# Nanobody variants against a Streptomyces regulatory protein

Target, a regulatory protein from Streptomyces (possibly a single domain): MQGIPVDPTRLGRFMVVAPPTPRVTPEGEQRRDRDGRPQWVVAVAVRRPERRAEMVEIVVPGDPGAGLSEGMPVHLDDLECTFWAVGDRSGLSWRASAVTAVSASAAAGSSGGGRKSVASGGER

Starting nanobody, numbered sequentially along the chain: QVQLQESGGGLVQAGGSLRLSCAVSGITLSKYFMYWYRQAPGKQRELVAIITSFGDTFYADSAKGRFTISRDNTKNTVYLQMDNLKPEDTAVYYCNAHIAAGEYWGQGTQVTVSS

Every structure and outcome here was predicted, and none was measured.

## 1. Ile99→Lys

According to the prediction, the Ile99→Lys variant bound the target less well than the starting design, which remained the current lead. Ile99, in CDR3, had made no steady contact with the target, and the variant could not be placed with confidence. The contacts did not explain the setback.

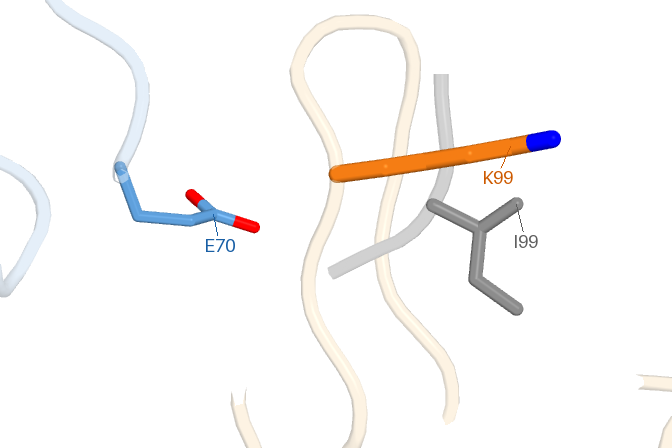
Ile99→Lys overlaid on the starting pose, with the old side chain gray, the new one orange and target Glu70 blue. The close-ups each come from a single predicted structure, whose polar contacts are dashed; the description keeps to bonds found in a majority of the models.

## 2. Asp56→Leu

Modelling Asp56→Leu suggested poorer binding than the current lead, and it was dropped. Asp56, in CDR2, had only grazed target Arg47. Leucine removed a negative charge near that arginine, possibly giving up a weak attraction, but the new pose was too uncertain to tell.

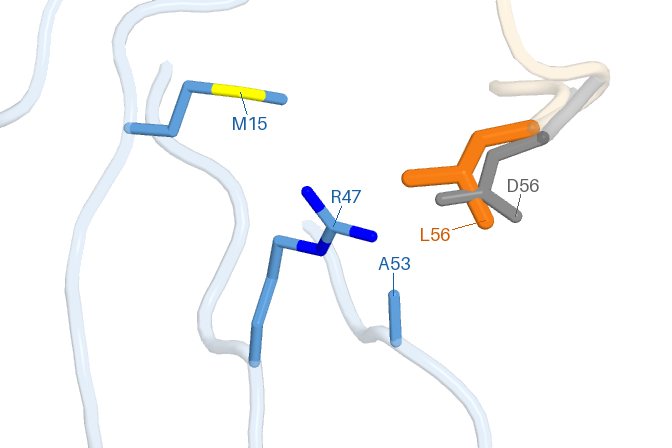
Asp56→Leu overlaid on the starting pose, near target Met15, Arg47 and Ala53.

## 3. Ile50→Trp, Phe54→Val, His98→Lys

Together, Ile50→Trp, Phe54→Val and His98→Lys seemed to hurt predicted binding, so the current lead stood. In CDR2, Ile50 had rested on target Val17 and Phe54 on target Met15, while His98 in CDR3 had met target Pro19 and Glu70. No reliable pose emerged. Tryptophan may have crowded one hydrophobic contact while valine fell short of another, though neither was tested alone.

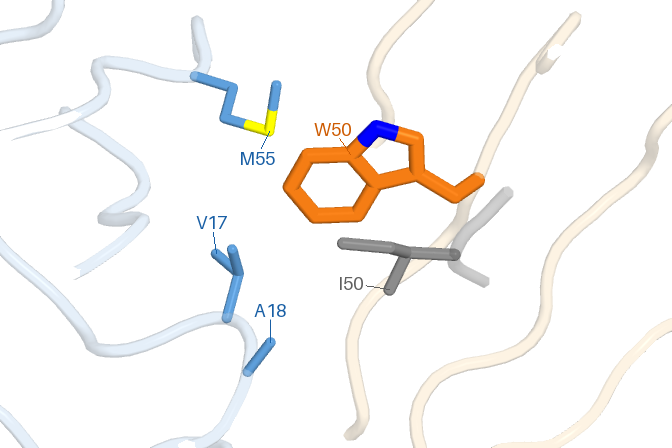
Ile50→Trp with target Val17, Ala18 and Met55.

## 4. Phe33→Tyr

With Phe33→Tyr, the binder was expected to hold the target less tightly, and the current lead kept phenylalanine. This CDR1 ring had packed against target Val17 and Glu70. Adding just a hydroxyl left the pose uncertain, perhaps because the site had little room at the ring's tip or no suitable hydrogen-bond partner.

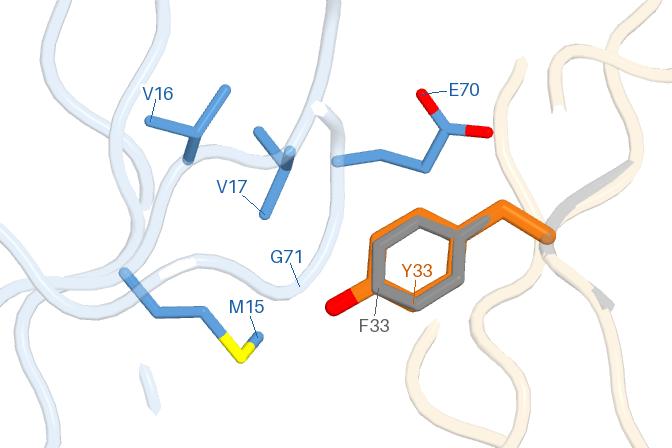
Phe33→Tyr overlaid on the starting pose, near target Val17, Glu70 and Gly71.

## 5. Asp56→Leu, Phe58→Leu, His98→Arg

The variant carrying Asp56→Leu, Phe58→Leu and His98→Arg was predicted to bind better and became the current lead. Leu56 packed against target Ala53, replacing aspartate's glancing contact with target Arg47. Leu58 covered the same target residues as phenylalanine had: Val17, Ala45, Ala53, Glu54 and Met55. Arg98 kept histidine's contact with target Pro19 but not the one with Glu70.

The two leucines plausibly suited this largely nonpolar patch as a pair. Asp56→Leu had been unfavorable alone, so the gain appeared to need at least one of the other mutations.

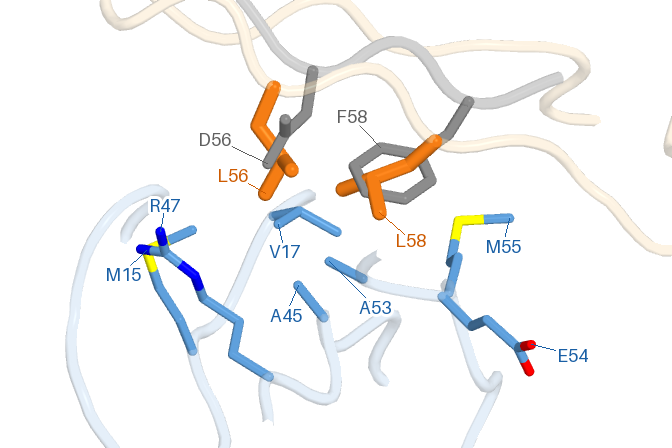
Phe58→Leu and Asp56→Leu with target Val17, Ala45, Arg47, Ala53, Glu54 and Met55.

## 6. Phe33→Ile, Tyr59→Ser, Arg98→Leu

Evaluating Phe33→Ile, Tyr59→Ser and Arg98→Leu pointed to much poorer predicted binding than the current lead, with no dependable pose. Phe33 lost the flat ring that had lain against target Val17 and Glu70, and Arg98 lost its charge beside target Pro19. Tyr59, in CDR2, had only brushed target Met55. The blame could not be divided, and all were discarded.

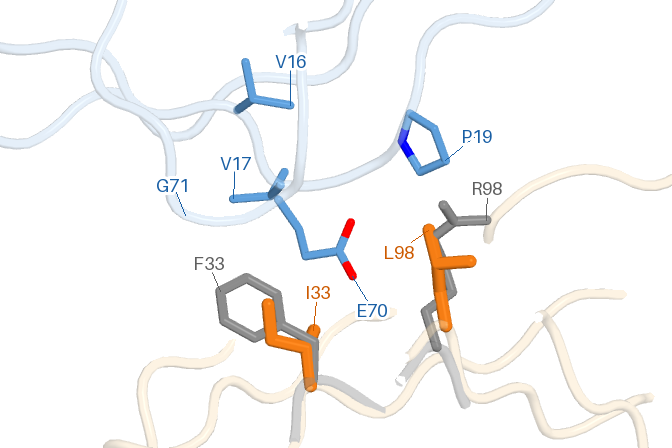
Phe33→Ile and Arg98→Leu overlaid on the earlier pose, near target Val17, Pro19 and Glu70.

## 7. Tyr35→Ser, Phe54→Trp, Tyr59→Asn

The combination of Tyr35→Ser, Phe54→Trp and Tyr59→Asn appeared to weaken modelled binding sharply, leaving the current lead in place. Tyr35, in CDR1, had hydrogen-bonded to the backbone of target Val17 and packed against target Ala18. Serine was probably too short for either role. The larger ring by target Met15 and the smaller side chain by target Met55 could also have contributed to the unresolved pose.

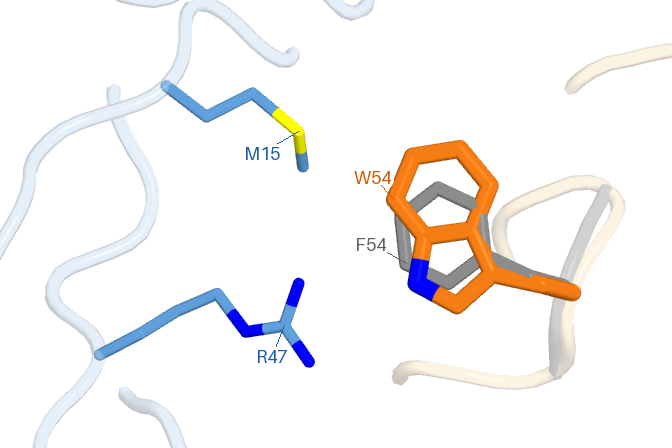
Phe54→Trp overlaid on the earlier pose, near target Met15 and Arg47.

## 8. Leu29→Ser, Phe54→Ser, Leu58→Phe

With Leu29→Ser, Phe54→Ser and Leu58→Phe, expected binding fell far below that of the current lead, which was retained. The variant had no trustworthy pose. Ser54 offered little nonpolar surface to target Met15, and Phe58 returned a ring to the patch around target Ala45. Leu29 had no steady target contact, although it may have supported the CDR1 loop.

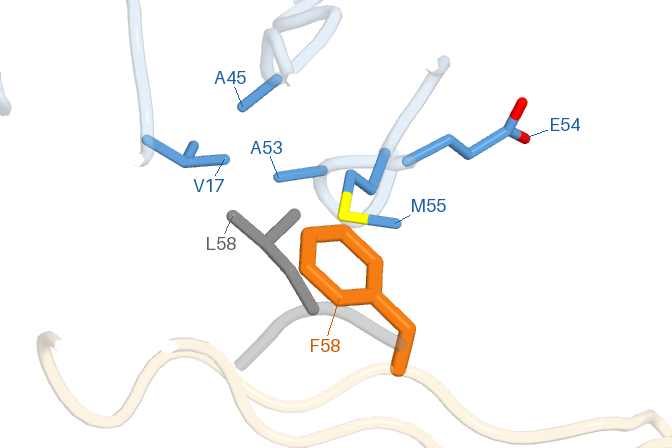
Leu58→Phe with target Val17, Ala45, Ala53, Glu54 and Met55.

## 9. Phe33→Trp, Phe54→Trp, Arg98→Thr

In the prediction, the Phe33→Trp, Phe54→Trp and Arg98→Thr variant bound far worse than the current lead and was set aside. Both phenylalanines had already been packed, Phe33 on target Val17 and Glu70 and Phe54 on target Met15, so larger rings may not have fitted. Threonine also shortened and neutralized the side chain facing target Pro19. The uncertain pose left these explanations open.

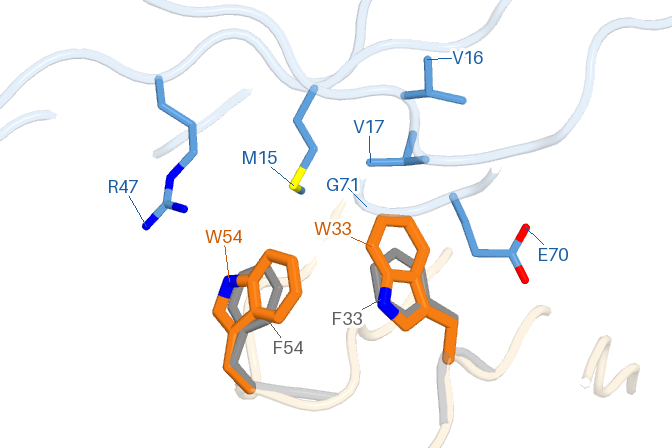
Phe33→Trp and Phe54→Trp overlaid on the earlier pose, near target Met15, Val17, Arg47 and Glu70.

## 10. Leu56→Tyr, Leu58→Phe, Tyr59→Phe

Modelling Leu56→Tyr, Leu58→Phe and Tyr59→Phe suggested much weaker binding, and the current lead was unchanged. Rings replaced both leucines that had met target Ala53, while Tyr59, at the edge of target Met55, lost its hydroxyl. No confident placement resulted. The two added rings may have been too bulky together, despite suiting a nonpolar surface chemically.

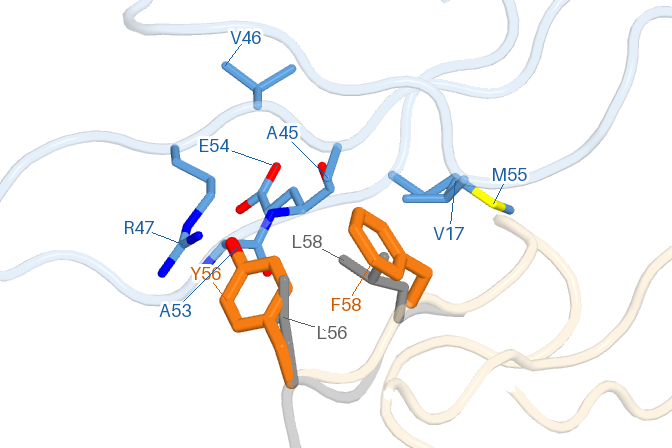
Leu58→Phe and Leu56→Tyr overlaid on the earlier pose, near target Ala45, Arg47, Ala53 and Met55.

## 11. Phe54→Glu, Leu56→Met, Leu58→Asn

As a set, Phe54→Glu, Leu56→Met and Leu58→Asn seemed to hurt predicted binding badly against the current lead and were rejected. Glutamate put a charge where a ring had met target Met15, and asparagine put a polar amide where leucine had covered target Val17, Ala45 and Met55. Burying such groups is usually costly. Without a reliable pose, the milder change beside target Ala53 could not be judged.

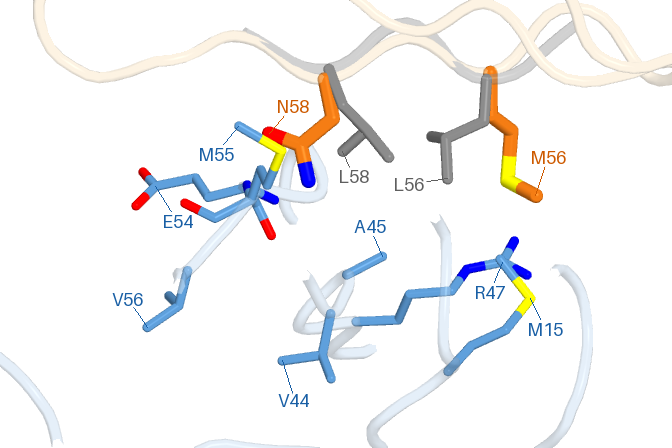
Leu58→Asn and Leu56→Met overlaid on the earlier pose, near target Met15, Ala45, Arg47 and Met55.

## 12. Tyr35→Arg, Ile50→Ala, Leu58→Phe

With Tyr35→Arg, Ile50→Ala and Leu58→Phe, the binder was expected to bind far less tightly than the current lead, and none was kept. All three original side chains had engaged target Val17, Tyr35 through a hydrogen bond to its backbone and the others by packing. The pose became unreliable, possibly because a charge, a cavity and extra bulk arrived around the same valine.

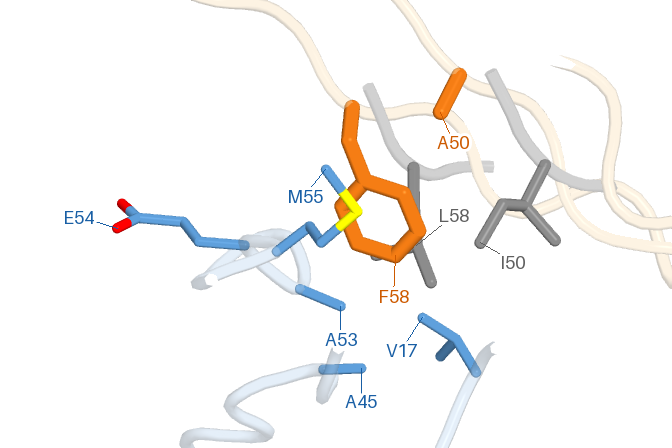
Leu58→Phe and Ile50→Ala with target Val17, Ala45, Ala53, Glu54 and Met55.

## 13. Leu56→Tyr

By the prediction, Leu56→Tyr bound much worse than the current lead, so leucine stayed. Leu56 had packed against target Ala53, whereas the tyrosine variant found no convincing pose. This mutation was therefore damaging even without those at binder positions 58 and 59, perhaps because the site could not accommodate a long, rigid ring.

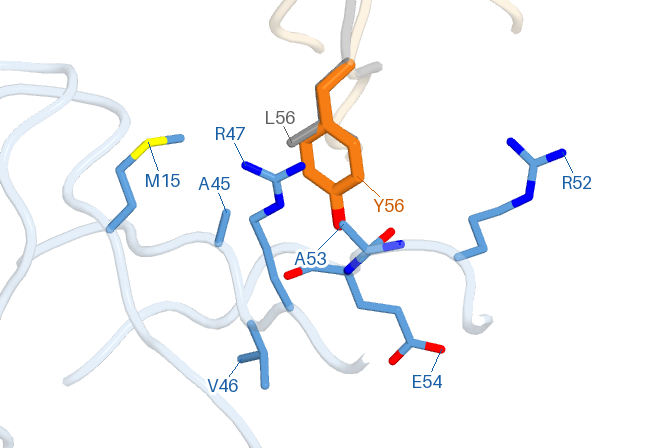
Leu56→Tyr overlaid on the earlier pose, near target Ala45, Arg47, Arg52 and Ala53.

## 14. Ile99→Lys

Modelling Ile99→Lys on the current lead suggested better binding, and the variant took its place. Ile99 had lacked a steady contact, but Lys99 and neighboring Ala100 each formed a backbone hydrogen bond with target Glu70. This suggested that CDR3 had settled against the glutamate, rather than lysine simply pairing with its charge. The same mutation had been unfavorable in variant 1, so its benefit apparently depended on the changes at binder positions 56, 58 or 98.

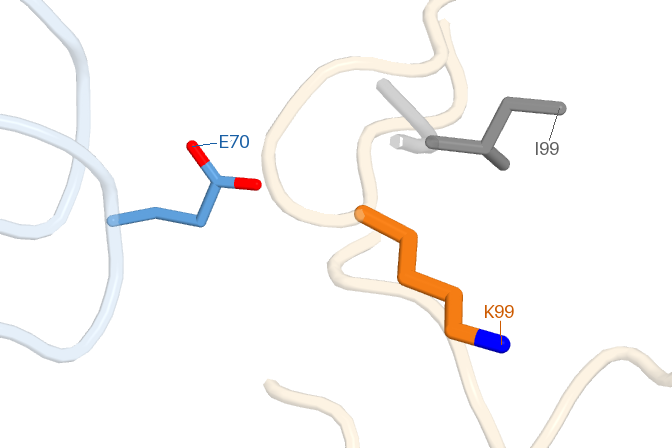
Ile99→Lys with target Glu70.

## 15. Phe33→Ile, Tyr35→Ile, Tyr59→Glu

Combining Phe33→Ile, Tyr35→Ile and Tyr59→Glu appeared to reduce predicted binding greatly, and the current lead held. CDR1 lost both rings that had faced target Val17, and Ile35 had no hydroxyl to bond with that residue's backbone. Glu59 added a charge near target Met55. The pose was undetermined, and hydrophobic character alone may have been a poor substitute for the rings.

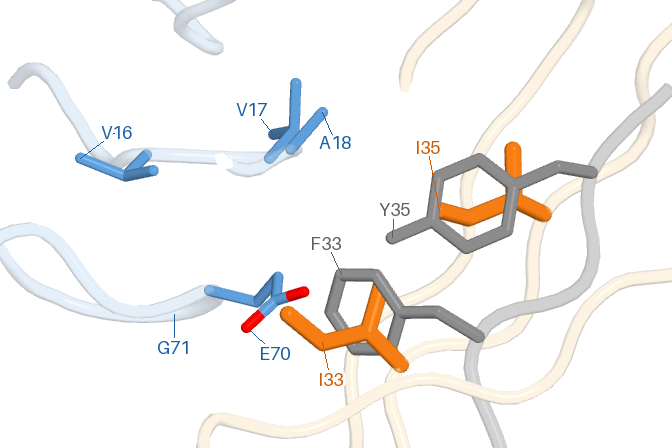
Phe33→Ile and Tyr35→Ile with target Val17, Ala18, Glu70 and Gly71.

## 16. Phe33→Tyr, Tyr59→Ile, Lys99→Tyr

With Phe33→Tyr, Tyr59→Ile and Lys99→Tyr, expected binding was far weaker than for the current lead, and the variant was dropped. No pose could be trusted. The hydroxyl at position 33 had already been unfavorable alone in variant 4. Tyr99 may also have disturbed the backbone hydrogen bond to target Glu70, while Ile59 altered only a marginal contact with target Met55.

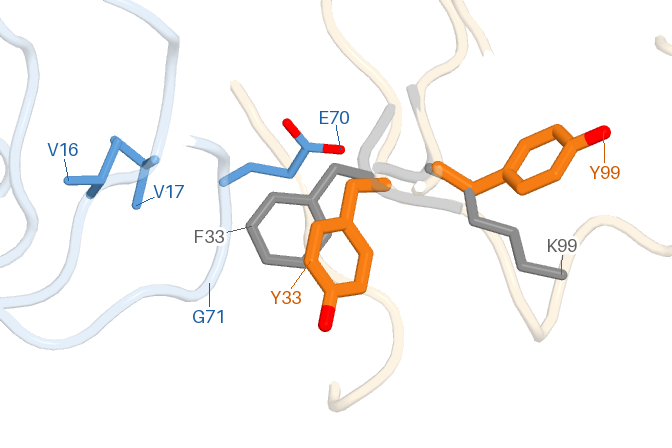
Phe33→Tyr and Lys99→Tyr overlaid on the earlier pose, near target Val17, Glu70 and Gly71.

## 17. Thr57→Arg, Gly102→Asp, Glu103→Asp

The Thr57→Arg, Gly102→Asp and Glu103→Asp variant was predicted to bind better and became the current lead. Thr57, in CDR2, had skimmed target Ala53, but Arg57 made no steady contact. Neither CDR3 position engaged the target steadily before or after. These contacts did not explain the gain, which may have come indirectly through loop shape.

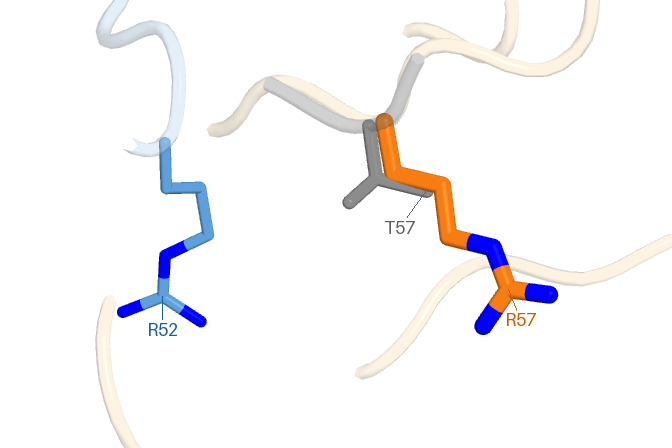
Thr57→Arg with target Arg52.

## The resulting design and what the target favored

Variant 17 was the best overall, predicted to bind far better than the start, with moderate confidence in its interface. It carried Asp56→Leu, Thr57→Arg, Phe58→Leu, His98→Arg, Ile99→Lys, Gly102→Asp and Glu103→Asp.

Final sequence: QVQLQESGGGLVQAGGSLRLSCAVSGITLSKYFMYWYRQAPGKQRELVAIITSFGLRLYADSAKGRFTISRDNTKNTVYLQMDNLKPEDTAVYYCNARKAADDYWGQGTQVTVSS

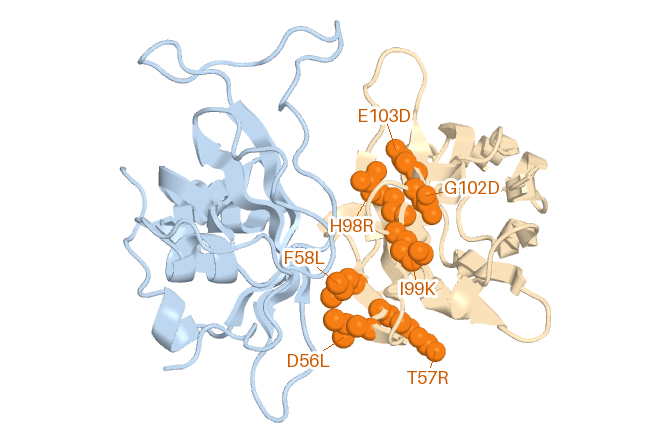
The final complex, with the target pale blue, the binder pale orange and side chains that differ from the start as orange spheres.

The predictions favored nonpolar side chains of moderate size over target Met15, Val17, Ala45, Ala53 and Met55, supplied by the binder's Ile50, Phe54, Leu56 and Leu58. In the binder's framework, Leu47 also met target Met55, and Gln44 met target Val24. In CDR1, they favored tyrosine at 35, bonded to the backbone of target Val17, and phenylalanine at 33, which finally lay against target Glu70 and Gly71.

Target Glu70 was the main polar anchor, and the favored CDR3 had basic residues at 98 and 99. In the final model, Arg98 formed a salt bridge with that glutamate and packed on target Pro19, while Lys99 and Ala100 made backbone hydrogen bonds to Glu70.

The clearest substitutions to avoid were tyrosine at binder positions 33 and 56, each unfavorable alone. The predictions also disfavored every variant that replaced Tyr35, Ile50, Phe54, Leu58 or Tyr59, though always alongside other mutations. Leu56 and Lys99 were favored only in company, so the predictions supported keeping them together with Leu58 and Arg98.